User: The target is the MGS-like domain of the carbamoyl phosphate synthase large chain from Clostridium perfringens.

Target sequence: MYTGDKGKTILATIKKHDKKEFMELSKDLDKLGYNFIATTGTANELREAGIDAKEVRRIGEESPNIMDLIKNKEIDLVVNTPTKANDSKRDGFHIRRAAIERNIGVMTSLDTLKALVELQKEGAHNRELEVFNLI

Starting minibinder: SPSYRALFLLAKERARNELEKNGVDNEGAYYIFEKVFEEGDFDDKKGLRKALRRLRRVLRAILKAAREEEEEEEE

A model of the two together, with the target as the first chain:
């Protein structure tokens, strides 16, 4: 039985302005047992912060790329902070849509990611969300 | 309570996901979700439940409106 014992994998696509805050949160997430996959810029910053990160190619580049990982269910949580830049906005939408269709959690706000960290540090979990029938 | 605030933020993100799942990508809807969060009282469980009910009501209203708009276009 491996589903409860394996670390969870985060795919991180973080806009430039949010990267500093994301790095602070990533230290807590690393301690909680999360593994990271990110595009080159974010992966380099994770490594500079002392966190192992696997690099992935952008949507539309050669395999394996972000879409391949999502389709192969190699991702447990997507953290994508949206941007208004036209090409990046389109890529973010496709990433999020593909993840959502495959029941992969998606977070678009670092405030929400921080909330997840706080709840997991306190021992709270998704079961409380299900009990409240939040959606 | 920090925990109740955190639970609402997770619910808000799931509501956003539900909109996208149903093909609704609406900046106005996201703004309304943010207003529900801003106006919510997270000091106790009763406040959280009230905010969550409001969030669900808004989400359902948005999805209903989207469905009705689609039906009108088909007619």
């Amino acid at each position: 039985m491996y589903t409860g014992d394996k670390g969870k994998t985060i795919l991180a696509t973080i806009k430039k302005h949010d990267k500093k805050e994301f790095m602070e949160l990533s230290k807590d997430l690393d301690k909680l047992g999360y593994n990271f996959i990110a595009t080159t810029g974010t992966a380099n910053e994770l490594r500079e912060a002392g966190i192992d990160a696997k690099e992935v190619r952008r949507i539309g580049e050669e395999s394996p790329n972000i879409m391949d990982l999502i389709k192969n269910k190699e991702i447990d949580l997507v953290v994508n902070t949206p941007t208004k830049a036209n090409d990046s906005k389109r890529d973010g939408f496709h990433i999020r849509r593909a993840a959502i269709e495959r029941n992969i959690g998606v977070m678009t706000s670092l405030d929400t990611l921080k909330a997840l960290v706080e709840l997991q540090k306190e021992g709270a979990h998704n079961r409380e969300l299900e009990v409240f029938n939040l959606i | 309570s920090p925990s109740y605030r955190a639970l609402f933020l997770l619910a808000k993100e799931r509501a956003r996901n539900e909109l996208e799942k149903n093909g609704v990508d609406n900046e106005g809807a996201y703004y309304i979700f943010e207003k529900v969060f801003e106006e919510g009282d997270f000091d106790d469980k009763k406040g959280l439940r009230k905010a969550l009910r409001r969030l669900r009501r808004v989400l359902r209203a948005i999805l209903k409106a989207a469905r009705e708009e689609e039906e009108e276009e088909e007619e």

Expert: All structures and binding effects here, however plausible, are computed rather than measured.

User: Is Leu9Tyr/Arg16Asn/Asn17Glu/Lys45Ile a favourable change to the binder?

Expert: No, it is predicted to be unfavourable, so the starting design remains the template. In that design, binder Leu9 rests against target Ala115, Arg16 hydrogen-bonds to target Thr108, and Asn17 touches target Ile100, while Lys45 has no steady partner. The variant cannot be placed reliably, leaving the cause open.

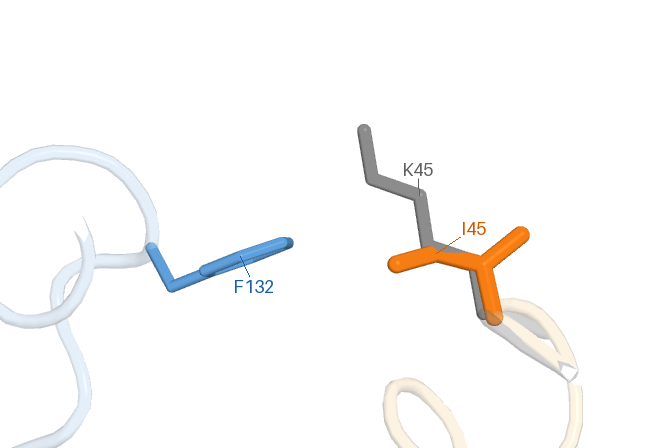
Lys45Ile near target Phe132, with the variant overlaid on the earlier pose, the old side chain gray, the new one orange and the target blue. The close-ups each come from a single predicted structure, whose polar contacts are dashed; a bond that most other predictions lack is treated as absent in the text.

User: Is Leu9Met/Glu20Gln/Arg49Phe/Leu59Gln tolerated without loss of affinity?

Expert: No, predicted affinity drops, and no dependable pose emerges. The swaps remove the charge that pairs binder Glu20 with target Arg96 and put a polar group where Leu59 meets target Ile135. Either could matter, but neither is tested alone.

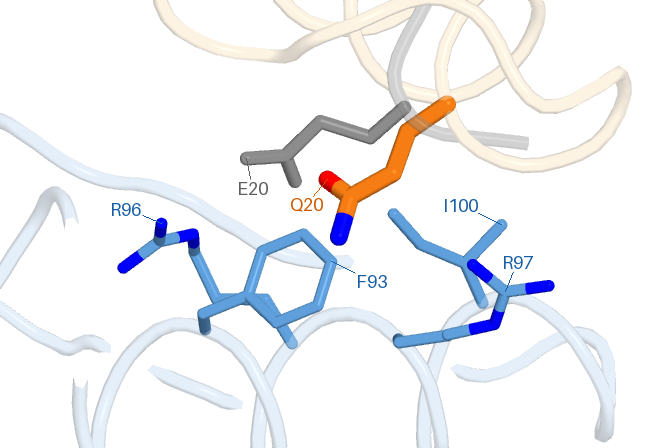
Glu20Gln beside target Phe93, Arg96, Arg97 and Ile100.

User: Describe the change in predicted affinity from Asn17Lys/Lys45Asn.

Expert: Predicted affinity falls sharply. Binder Asn17 lies against target Ile100, where a long, charged lysine may fit poorly. With a second swap present and the variant's position uncertain, that is only an inference.

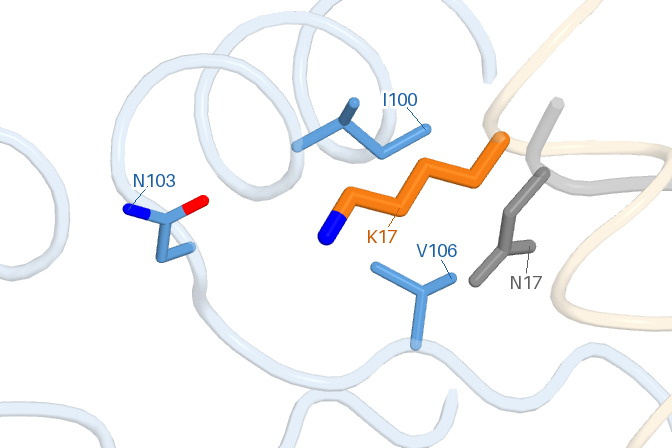
Asn17Lys with target Ile100, Asn103 and Val106.

User: Does Ala6Asp/Glu20Trp favour binding?

Expert: It is predicted to be neutral, and the template stays. The pose shifts, and binder Trp20 trades the salt bridge for packing across target Arg96, Ile100, Val106 and Thr108. Binder Asp6 keeps alanine's contact with target Ala115 but loses Leu119. Gains and losses may cancel.

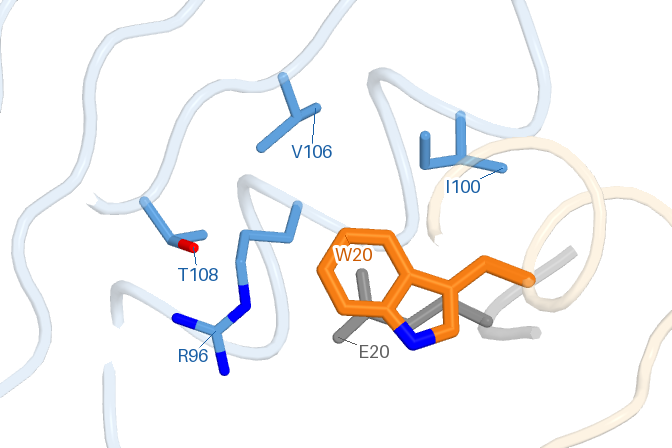
Glu20Trp with target Arg96, Ile100, Val106 and Thr108.

User: Is Glu13Gln/Glu20Thr tolerated?

Expert: Yes, and predicted affinity improves greatly, making this the template. In the binder's first helix, Gln13 keeps glutamate's hydrogen bonds to target Thr108 and adds packing against Val106. Binder Thr20 gives up the salt bridge but nestles among target Phe93, Arg96, Arg97 and Ile100. Neutral side chains may be easier to bury here than acids, though the credit cannot be divided.

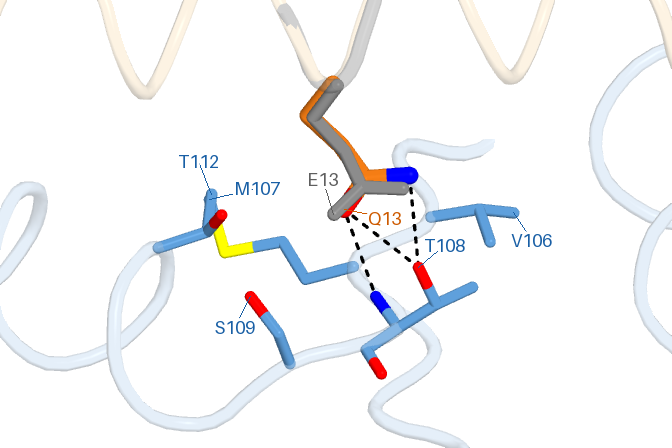
Glu13Gln with target Val106, Met107, Thr108 and Thr112.

User: What does Arg14Met/Lys45Val/Leu52Met/Leu55Pro do to affinity?

Expert: Predicted affinity falls steeply, with no trustworthy pose. In the template, binder Lys45 and Leu52 touch target Phe132, Arg14 only grazes the target, and Leu55 makes no lasting contact. Proline at 55 could disrupt the third helix, although the other swaps may contribute.

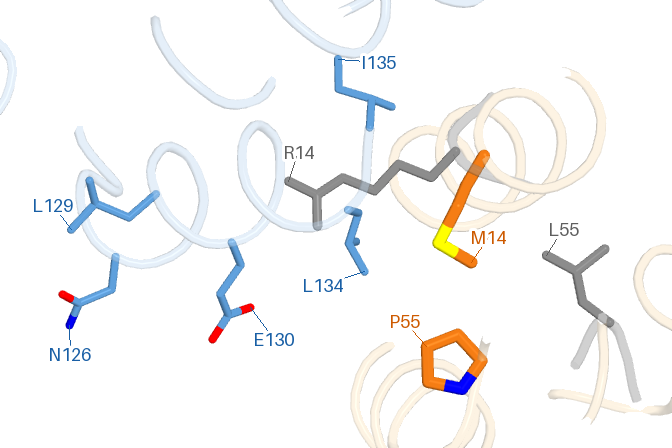
Arg14Met/Leu55Pro with target Asn126, Leu129, Leu134 and Ile135.

User: Is Ser3Asn/Lys21Tyr/Arg56Gln favourable?

Expert: Yes, it is predicted to be favourable and becomes the template. Binder Asn3 hydrogen-bonds to target Glu118, which serine only brushes. Binder Tyr21 retains the backbone hydrogen bond to target Arg97 and extends its packing from Ile100 to Glu101, while binder position 56 stays peripheral. The amide's reach and the ring's breadth may both help.

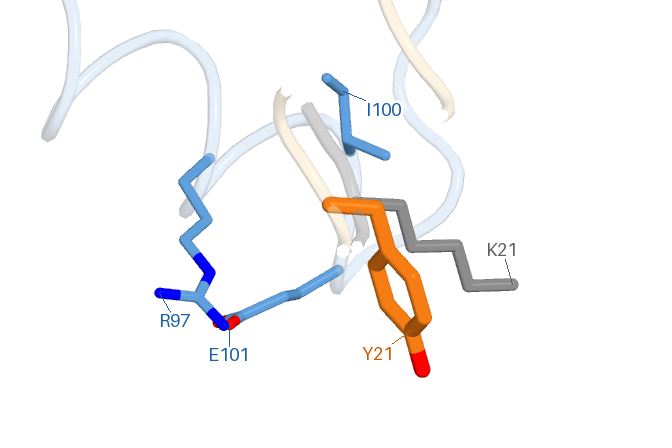
Lys21Tyr beside target Arg97, Ile100 and Glu101.

User: Can the binder take Gln13Glu/Arg14Gln without losing affinity?

Expert: No, modelled affinity declines. Binder Glu13 still hydrogen-bonds to target Thr108 and adds a bond to Thr112, but both it and binder Asn17 lose target Val106. Binder position 14 leaves target Phe132 for Tyr2 and Asn133. The new hydrogen bonds apparently do not compensate.

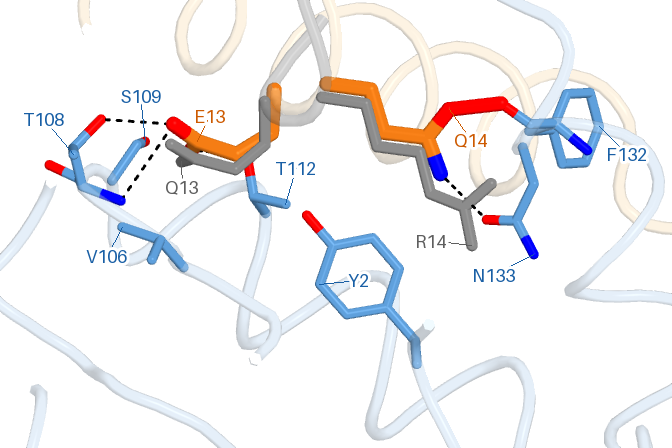
Gln13Glu/Arg14Gln with target Tyr2, Val106, Thr108, Phe132 and Asn133.

User: How does affinity respond to Ala11Tyr/Tyr21Glu?

Expert: Predicted affinity falls. Binder Tyr11 gains only glancing contacts, while Glu21 keeps target Ile100 but loses Glu101 and the backbone bond to Arg97. An acid near target Glu101 may suit this spot less than a ring does.

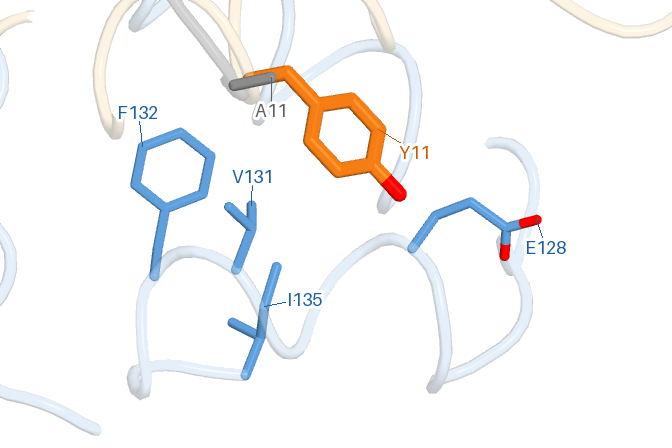
Ala11Tyr near target Glu128, Val131, Phe132 and Ile135.

User: Is Leu9Phe/Arg49Gln a favourable change?

Expert: No, the prediction is unfavourable, despite contacts gained elsewhere. Binder Leu9 spans target Asp111 and Ala115, whereas phenylalanine keeps only Asp111. Binder position 49 has no steady contact either way, so a poorly fitting ring is the likelier cause.

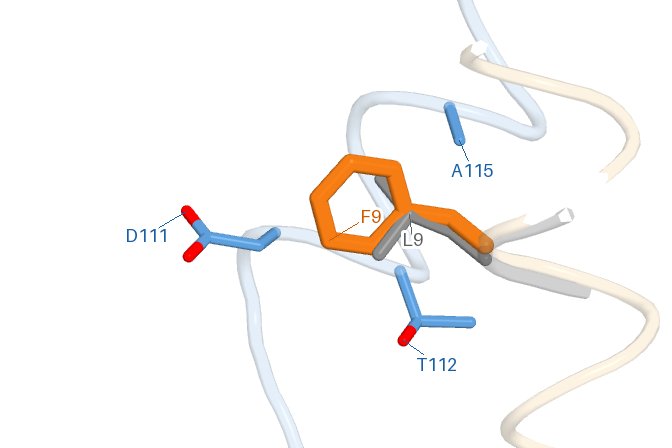
Leu9Phe with target Asp111, Thr112 and Ala115.

User: Is Gln13Glu/Asp25Glu tolerated?

Expert: No, computed affinity drops. Either acid at binder loop position 25 touches target Phe93 and forms a salt bridge with Arg96. Binder positions 13 and 17 again lose target Val106, suggesting that this template prefers glutamine at 13.

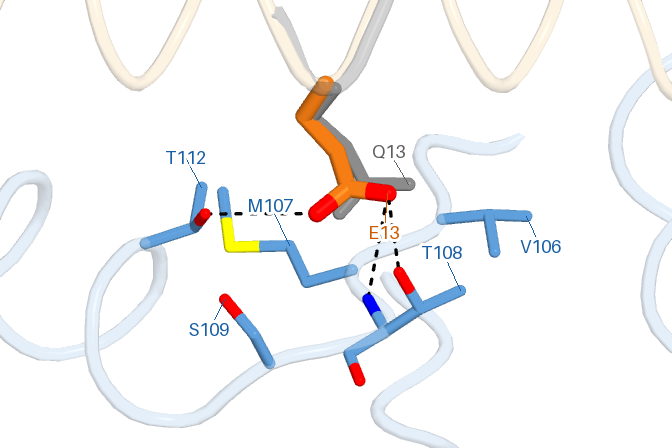
Gln13Glu with target Val106, Met107, Thr108 and Thr112.

User: Describe the effect of Asn3His/Gln13His.

Expert: Predicted affinity falls a long way, and the binder finds no convincing placement. Rigid histidine rings may fail to reproduce the hydrogen bonds from Asn3 to target Glu118 and from Gln13 to target Thr108.

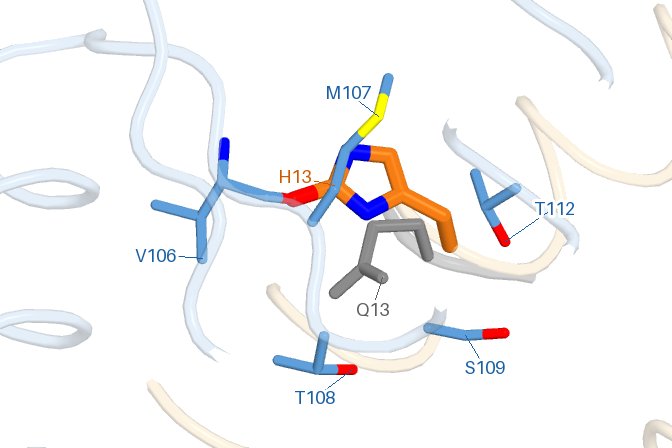
Gln13His with target Val106, Met107, Thr108 and Thr112.

User: Does Arg14Gly/Arg16Glu favour binding?

Expert: It is predicted to be neither favourable nor harmful, and is not kept. Glycine at binder position 14 loses target Phe132, while position 16 only skims the target before and after. Neither arginine seems essential in this template.

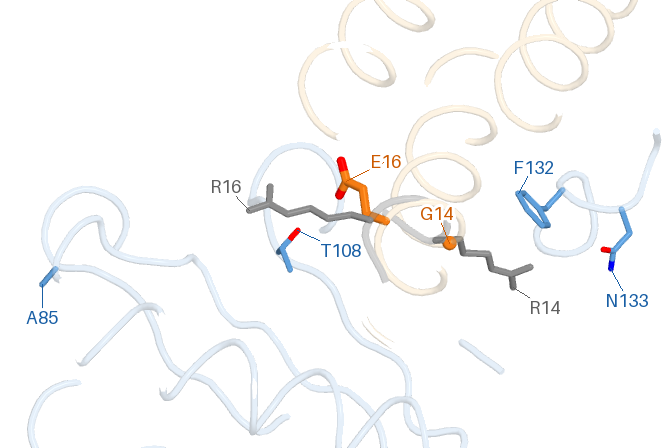
Arg14Gly/Arg16Glu with target Ala85, Thr108, Phe132 and Asn133.

User: Is affinity preserved with Leu10Asp/Gly23Tyr/Arg49Leu?

Expert: No, the predicted loss is large, and the pose is unresolved. Binder Leu10 sits against target Leu116, Leu119 and Phe132, whereas Gly23 and Arg49 of the binder make little or no contact. A charge in that hydrophobic patch is probably costly, though replacing the loop glycine could also hurt.

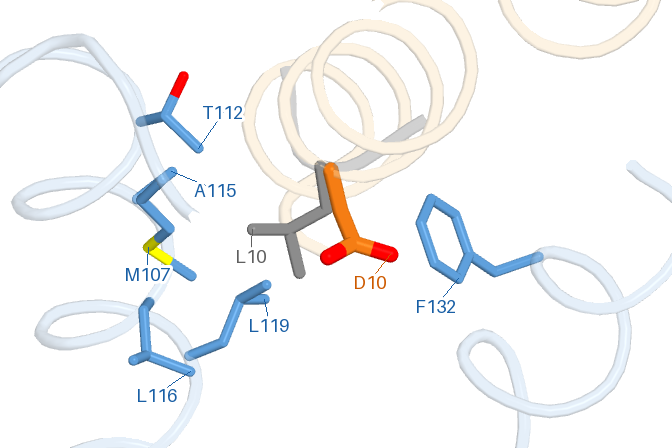
Leu10Asp, overlaid on the earlier pose, with target Met107, Leu116, Leu119 and Phe132.

User: What happens to affinity with Lys12Ile/Asn26Ile/Ile32Ser/Asp43Thr?

Expert: Predicted affinity rises, and all these swaps enter the template. Binder Asn26 merely brushes target Asn86, but Ile26 packs against target Thr108. The other new side chains have no steady partners. Elsewhere, binder Asn3 gains a hydrogen bond to target Glu122, Gln13 gains one to the backbone of target Val106, and Leu10 reaches target Met107. Isoleucine in the loop may improve the seating, but its effect is not isolated.

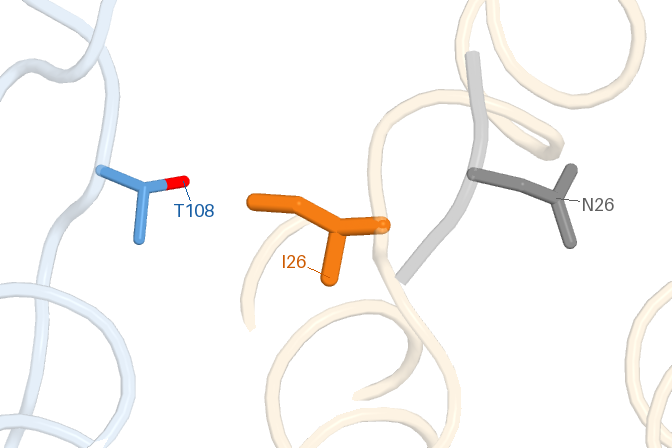
Asn26Ile beside target Thr108, with the old binder overlaid on the new pose.

User: Is Gln13Glu/Arg14Val/Asp25Glu favourable?

Expert: The prediction is neutral, so the template stands. Binder Glu13 loses target Val106 but bonds to the backbone of Ser109. Binder Val14 keeps target Phe132, and Glu25 gains a salt bridge to target Lys89. These contacts may offset the cost that glutamate at 13 seems to carry in earlier trials.

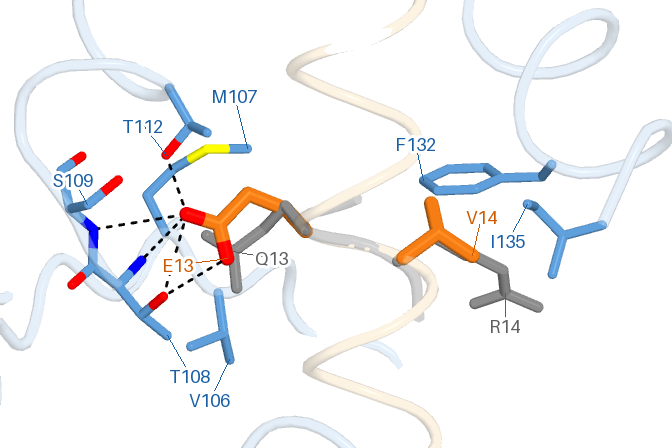
Gln13Glu/Arg14Val with target Val106, Thr108, Ser109 and Phe132.

User: Is Asn17Thr/Asn22Arg/Glu27Ile/Leu48Val tolerated?

Expert: No, predicted affinity drops heavily. Binder Thr17 keeps target Ile100 but loses asparagine's packing and hydrogen bond with Val106. Binder position 27 moves from target Ala85 and Asn86 to Pro82, and binder Asp25 comes near the like-charged target Asp87. Any of these could hurt, while binder positions 22 and 48 hardly engage.

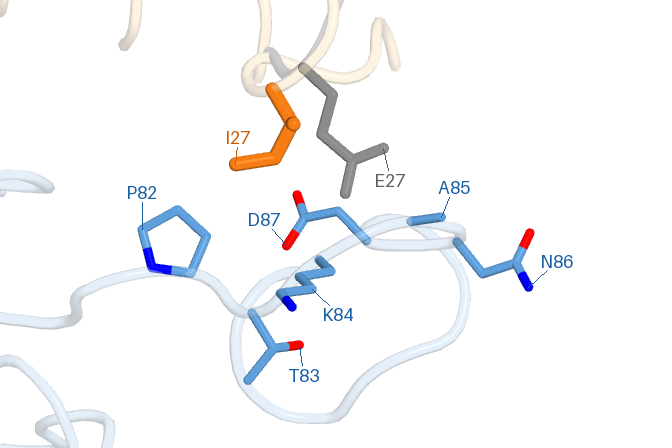
Glu27Ile with target Pro82, Ala85, Asn86 and Asp87.

User: Describe the change from Arg16Glu/Asp25Asn.

Expert: Predicted affinity falls sharply. In this template, binder Arg16 hydrogen-bonds to target Thr108 and Ser109, and glutamate keeps only Thr108. Binder Gln13 also loses its bond to target Thr112, Ile26 leaves target Thr108, and position 25 loses its faint contacts. Arg16 is more engaged here than in the earlier Arg16Glu trial, which may explain the different outcome, though the accompanying swap differs too.

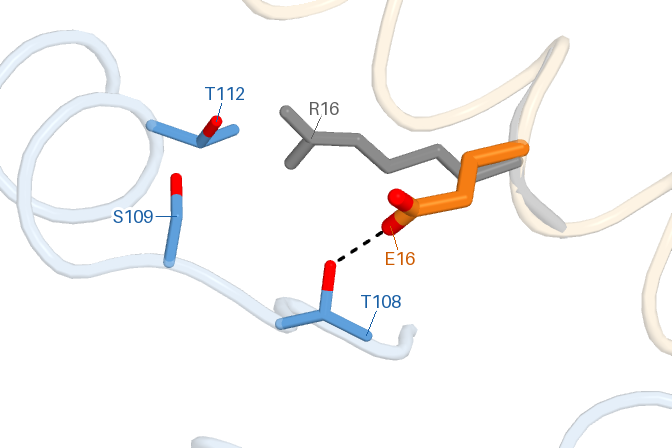
Arg16Glu with target Thr108, Ser109 and Thr112.

User: Which design is best overall?

Expert: It is the template carrying Ser3Asn/Lys12Ile/Glu13Gln/Glu20Thr/Lys21Tyr/Asn26Ile/Ile32Ser/Asp43Thr/Arg56Gln. It has a confidently modelled interface and is predicted to bind far better than the start.

Its sequence: SPNYRALFLLAIQRARNELTYNGVDIEGAYYSFEKVFEEGDFTDKKGLRKALRRLQRVLRAILKAAREEEEEEEE

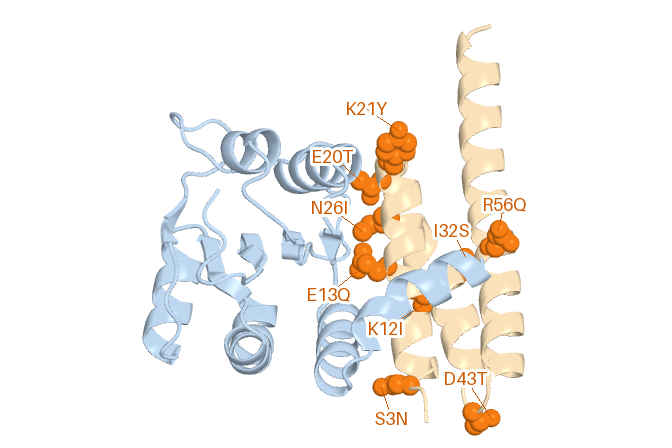
The whole final complex, with the target pale blue, the binder pale orange and side chains that differ from the start as orange spheres.

User: What does this target want from a binder?

Expert: The predictions favour an interface carried by the binder's first helix. Nonpolar Ala6, Leu7, Leu9 and Leu10 cover the patch formed by target Met107, Ala115, Leu116 and Leu119. Binder Gln13, Arg16 and Asn17 supply hydrogen bonds along target Val106 to Ser109. Further on, the binder's small, neutral Thr20 and aromatic Tyr21 pack around target Ile100. In the loops, the favoured design has an amide at 3 for target Glu118 and Glu122, and a hydrophobic side chain at 26 for target Thr108.

The predictions discourage acids at binder positions 10 and 21, aromatic rings at 9, histidine at 13, replacing Asn17 and proline in the third helix. Glutamate at 13 or 16 appears in neutral or worse variants, depending on context. Every trial combines swaps, so each of these preferences remains an inference.